# Designing a minibinder for a bacterial BFN domain-containing protein

The target was a BFN domain-containing protein from Bacteria.

Target sequence: MIEMNLGGLGFDPKNMSPIILLKDEEERNFLPIWIGMFEAAAIAMELQDFKPPRPMTHDLLVKTIETLNGKIKKIIINEIVENTFYAVIEIETPAKKIIKIDSRPSDAVAVSVRVKAPIFVNESVMMKAKMVNAEKDEEETKNFKDFIDDINPEDFQKYIDKH

Starting binder sequence: GEKVRNEAFKIAAKALFFLLAVLGKTLDDIDIKVRVPLEPADKETNTYVYVFDVKLKDTGIRYIILVGVEDKSEAALNQ

In silico complex, binder last:
Amino acid sequence: MIEMNLGGLGFDPKNMSPIILLKDEEERNFLPIWIGMFEAAAIAMELQDFKPPRPMTHDLLVKTIETLNGKIKKIIINEIVENTFYAVIEIETPAKKIIKIDSRPSDAVAVSVRVKAPIFVNESVMMKAKMVNAEKDEEETKNFKDFIDDINPEDFQKYIDKH
Amino acid sequence: GEKVRNEAFKIAAKALFFLLAVLGKTLDDIDIKVRVPLEPADKETNTYVYVFDVKLKDTGIRYIILVGVEDKSEAALNQ
């Protein structure tokens, strides 16, 4: 297992599909996972420290586990089967037993950000991770910044209005 | 090719400005990094997935824009 961090929450602009991006500590491997809109919203709310007036589903899930005296120890993105990612939430009971709950990666990550539990990815899933080239990334970053600097915000608004 | 990259940049720029408008932020509020994959995400279509990592300077929160671009290498060089 490799420990990873939530590197970001975003979307694929072609279809507005939400994604999470997991990164290792050295930022050499990135694992993108497409997720559902409601789970993306749950993650975004916690990352932005937005406190809704009533507990949302993932708040309630954490509260339920904690009220039953469970401690969320970690989550694991443990398997990929036919392009579907699987996750496990590991919970320690008062008797010091470890219970493993099957979860979608999106729900597991939504729980992880709330309780600050570590995220792990199994080696079999890491084969879907992408290695990056730091030197090419720096070059393309500069090129994108130059491209953006040439765009006037006023021109962008006119472009949106035409669509 | 350069035209394929420019298509990815155009799509990402639109998404970026939309994101900034929703967040009430400007370009001065963010750091941007582009991640370029070493290998195609889909070898059959030669599709590369560009990752645009947008970090808010004040909170450190990261937003990801992911753009898939098909690279038809010889054709892309002539466009």

All structures and effects on binding described here were predicted by a model rather than measured in a laboratory.

## 1. L38W

The L38W design had a predicted affinity similar to that of the starting binder. In a binder loop, L38 had rested against target M131, V132 and N133. Tryptophan kept only M131 but added a backbone hydrogen bond to it, perhaps an even trade. The starting sequence was retained.

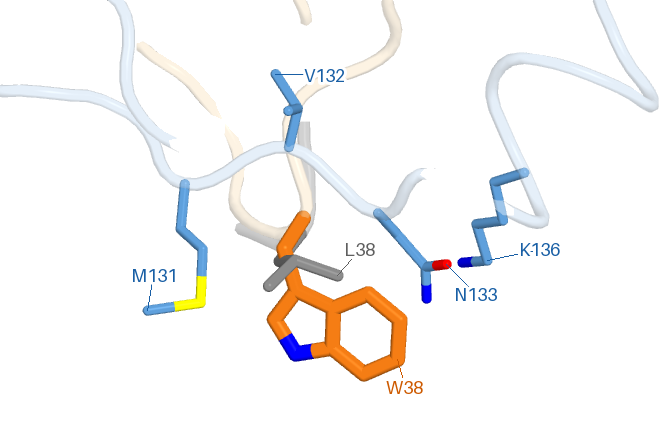
L38W is shown with the old side chain in gray, the new one in orange, and target M131, V132, N133 and K136 in blue. These views use one predicted model apiece and draw its polar contacts as dashes; a bond that most other predictions lack is treated as absent in the text.

## 2. V51I

After V51I, the predicted affinity was much higher. V51, on the binder's second strand, had scarcely reached target L21. Isoleucine, one carbon larger, packed against both L21 and F30, probably filling a hydrophobic gap while keeping the branched shape that suits a strand. Binder V36 and L38 also gained backbone hydrogen bonds to target N133 and M131, respectively. This became the best design so far.

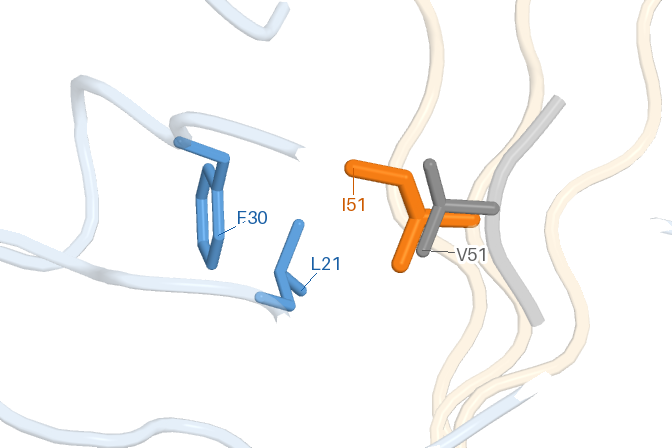
V51I is shown with target L21 and F30.

## 3. F9W and L66K

The computed outcome of F9W with L66K was a large loss of binding. F9, in the binder's first helix, had lain against target N143, F144 and F147. L66, on its third strand, had contacted target I19, P32 and W34 and formed a backbone hydrogen bond with F11.

The variant could not be placed reliably on the target, so its contacts were unknown. Tryptophan may have been too bulky, or lysine may have brought a charge into a nonpolar patch, but neither was tested alone. Both were discarded.

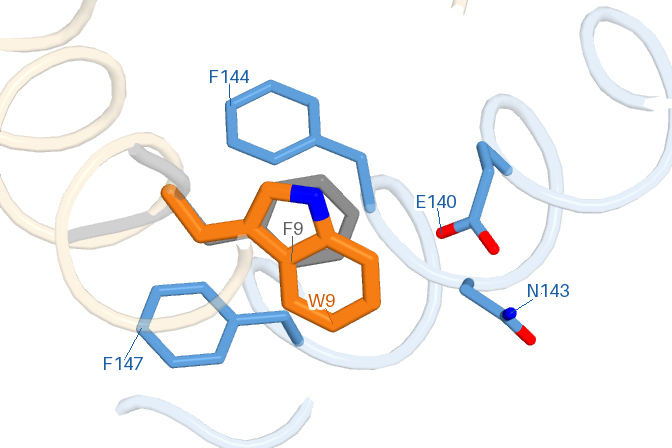
F9W, laid onto the earlier design's pose, is shown with target E140, N143, F144 and F147.

## 4. K14L

The K14L mutation hurt predicted binding. In the binder's first helix, K14 had touched target H163, whereas leucine met F156, Y159 and I160. Such hydrophobic partners would ordinarily suit leucine, so the contacts did not explain the loss. Lysine was kept.

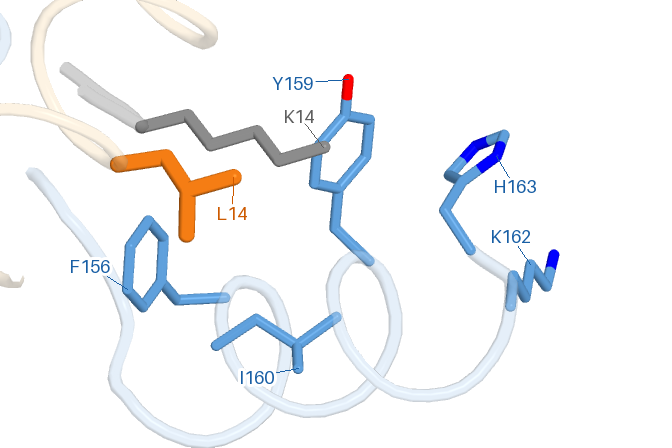
K14L is shown with target F156, Y159, I160, K162 and H163.

## 5. I65L

In terms of modelled binding, I65L made the binder inferior to the best design so far. I65, on the third strand, had contacted target F11 and P13, but leucine reached only F11. Moving the branch point outward probably spoiled the fit, even though the two side chains are the same size. Isoleucine stayed.

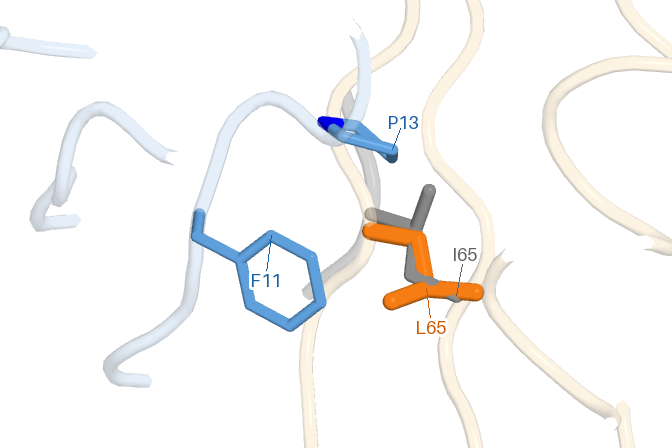
I65L is shown with target F11 and P13.

## 6. A15L

The A15L mutation was predicted to be strongly detrimental. A15, in the first helix, had sat against target F11 and P13, and leucine retained only P13. Binder F18 and A41 also lost their contacts with target M16 and K130, respectively, and binder V36 lost its backbone hydrogen bond to target N133. These scattered losses suggested that a large side chain in a tight space had shifted the binder. Alanine was retained.

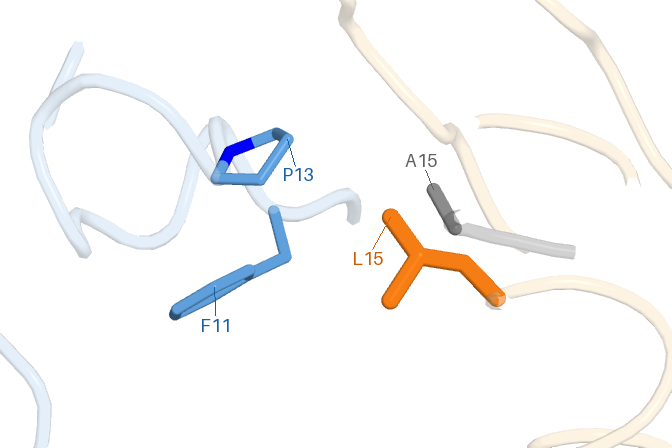
A15L is shown with target F11 and P13.

## 7. K33T and R35S

The design carrying K33T and R35S had a much higher predicted affinity than the best design so far. Both positions lay on the binder's first strand. K33 had only grazed target T141, while threonine packed against K136. R35 had formed a salt bridge with target E27 and contacted F30 and V132, while serine merely brushed A134, E135 and K136.

The backbone pairing changed too. Binder V34 gained a hydrogen bond to target D137, and binder V36 switched its bond from target N133 to E135. Replacing two long, positive side chains may have let the strand settle more favorably, although neither mutation could be credited alone. Both were carried forward.

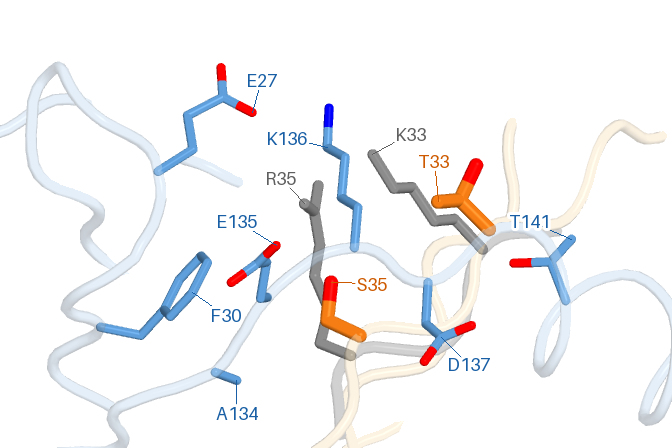
K33T and R35S are shown with target E27, F30, A134 through D137, and T141.

## 8. K14R and F18I

After K14R and F18I, the predicted affinity was about the same. In the first helix, arginine lay against target Y159, as lysine did in the best design so far. F18 had touched target M16 and H163, whereas isoleucine made no lasting contact. Those contacts may have contributed little, unless arginine offset their loss. Neither mutation was kept.

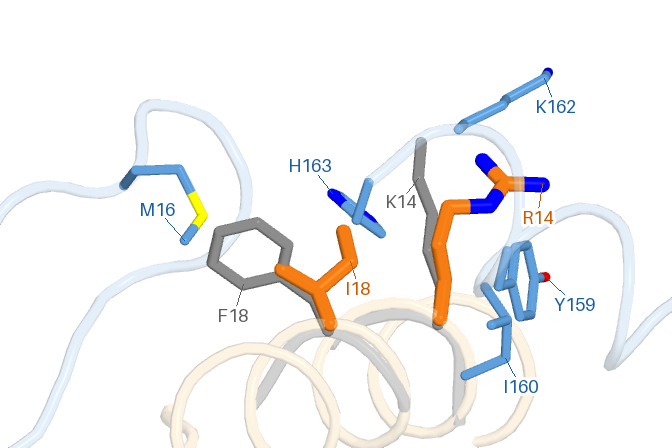
K14R and F18I are shown with target M16, Y159, I160, K162 and H163.

## 9. V34R

The modelled outcome of V34R was a large loss of binding. V34, on the first strand, had packed against target E140, T141 and F144. Arginine preserved the backbone's hydrogen bonds and added a salt bridge to E140, but lost F144. Binder L19 and L66 also parted from target F11 and W34, respectively. The new charge pair apparently could not replace compact hydrophobic packing, and valine stayed.

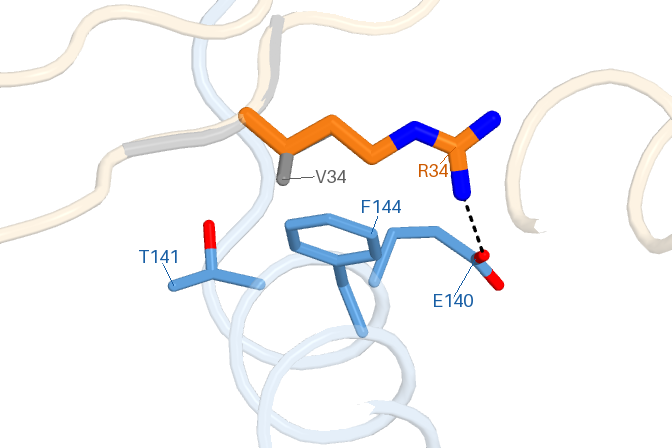
V34R is shown with target E140, T141 and F144.

## 10. S35Y

The S35Y mutation helped predicted binding. Where serine had made only glancing contacts from the first strand, tyrosine packed against target F30, E135 and K136 and formed a hydrogen bond with E27. Its aromatic ring and hydroxyl group seemed well matched to this partly nonpolar, partly charged surface. Although binder K14 lost contact with target Y159, this became the best design so far.

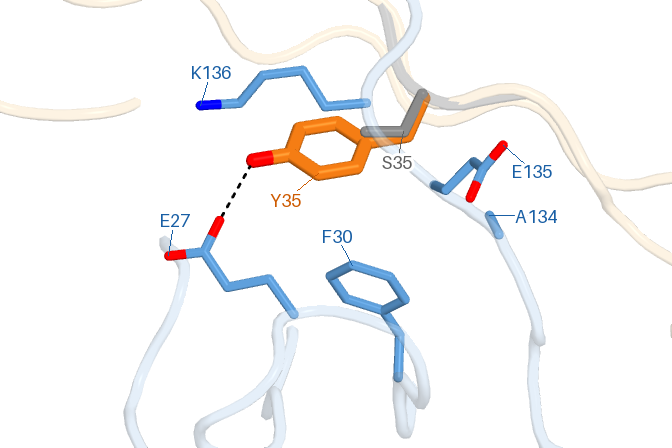
S35Y is shown with target E27, F30, A134, E135 and K136.

## 11. R62P

In terms of computed binding, R62P left the binder on par with the best design so far. At this third-strand position, arginine and proline alike only skimmed target G7, G8 and L9. Proline lacks a backbone amide hydrogen and often disrupts strands, but here there was apparently little to lose. The mutation was not adopted.

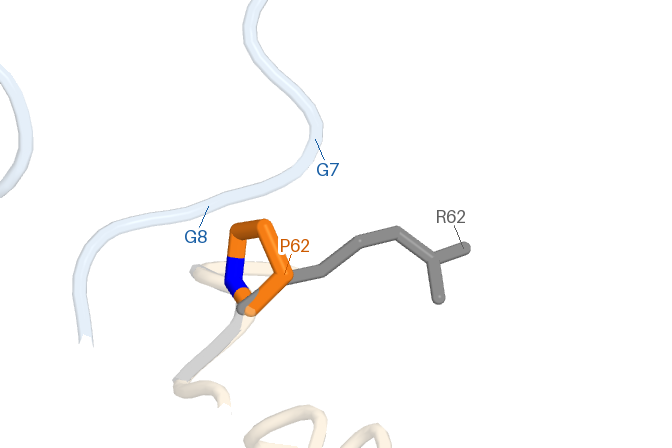
R62P is shown with target G7 and G8.

## 12. V34Y

The V34Y mutation was predicted to be detrimental. Tyrosine still touched target E140 and T141 but lost valine's contact with F144 and its backbone hydrogen bond to D137. Binder R5 and L19 also lost packing, despite new contacts at binder I51 and G68. Together with V34R, this suggested that the site suited a compact side chain able to rest on target F144. Valine was retained.

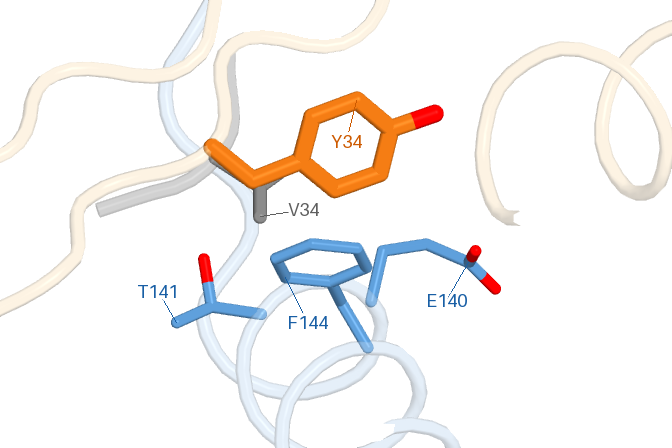
V34Y is shown with target E140, T141 and F144.

## 13. T33K and Y63F

The design carrying T33K and Y63F had a predicted affinity similar to that of the best design so far. The restored first-strand lysine still contacted target K136, though it brought two positive charges together. On the third strand, removing the Y63 hydroxyl eliminated a hydrogen bond to target Q48 and left only a faint contact with L9. Neither threonine nor that bond appeared essential in this background, although the mutations were not tested separately. Neither was kept.

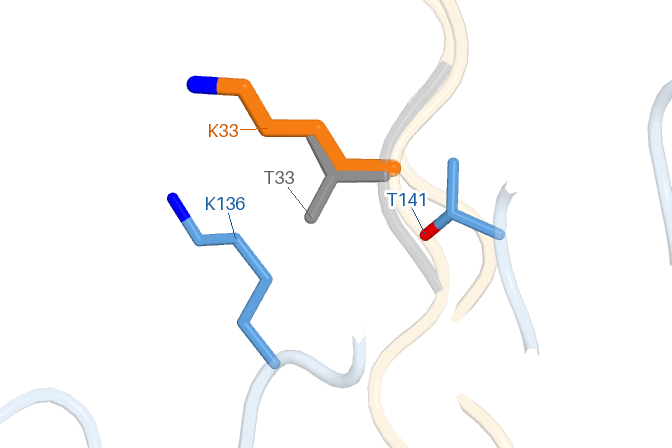
T33K is shown with target K136 and T141.

## 14. V36K

After V36K, the modelled affinity was essentially unchanged. On the first strand, lysine preserved valine's backbone hydrogen bond to target E135 and its packing against D137 and E140, while binder K14 regained target Y159. Position 36 may have depended more on its backbone than on its side chain. Valine remained.

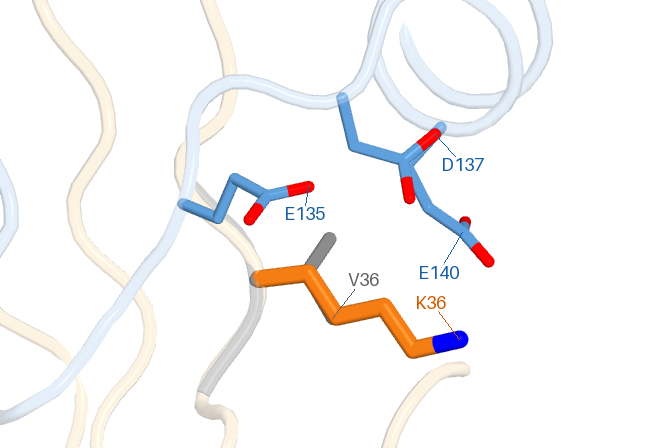
V36K is shown with target E135, D137 and E140.

## 15. A12S and L27E

The predicted outcome of A12S with L27E was no real change in binding. In the first helix, serine, only slightly larger than alanine, still touched target F144. In a binder loop, glutamate kept leucine's contact with target I148 but lay near the similarly charged D149. Loop flexibility or surrounding water may have softened that repulsion. Neither mutation was carried forward.

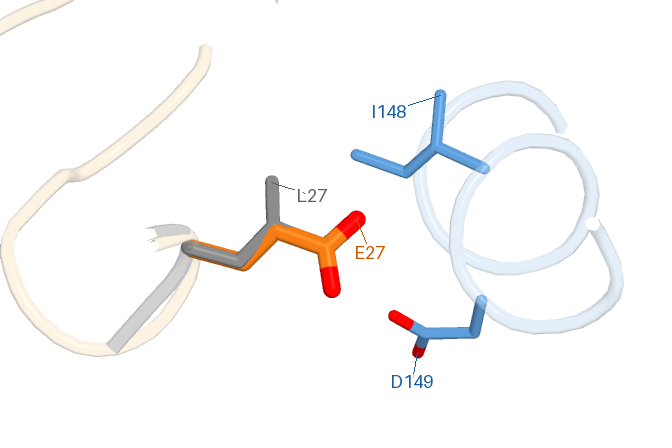
L27E is shown with target I148 and D149.

## The final design and what the target favors

Design 10 was the best overall, with much stronger predicted binding than the starting binder. It differed from the start by K33T, V51I and R35Y, the last reached by way of serine.

Final binder sequence: GEKVRNEAFKIAAKALFFLLAVLGKTLDDIDITVYVPLEPADKETNTYVYIFDVKLKDTGIRYIILVGVEDKSEAALNQ

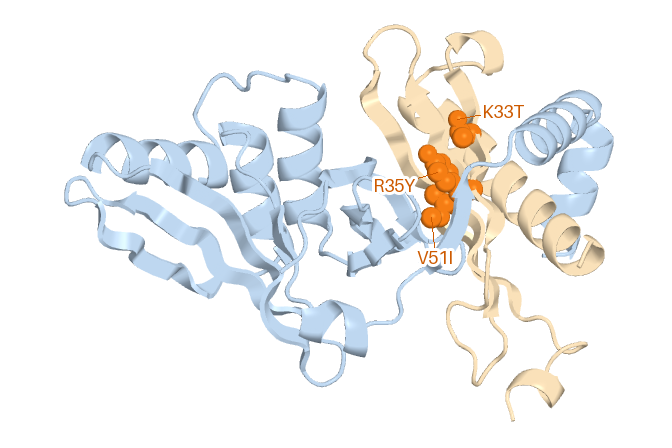
The final complex is shown with the target in pale blue, the binder in pale orange, and side chains that differ from the start as orange spheres.

The predictions favored a binder that paired backbones with the target in two places. Binder V34, V36 and L38 bonded to target D137, E135 and N133, while binder I64 and L66 bonded to target L9 and F11. Hydrophobic packing accompanied these bonds, with binder F9, A12, L16, I32, V34 and F52 gathered around target F144.

Among the binder side chains compared, the predictions favored isoleucine at 51 against target L21 and F30, and tyrosine at 35 against target F30 and E27. They also favored a compact valine at 34, along with a small alanine at 15 and isoleucine at 65 beside target F11 and P13. Binder positions 36, 38 and 62 tolerated the substitutions tried.

The predictions disfavored large residues at binder position 34, leucine at 14, 15 or 65, and the combination of F9W with L66K. Overall, they rewarded side chains that fitted the available space, while extra bulk or a new salt bridge did not by itself ensure a gain.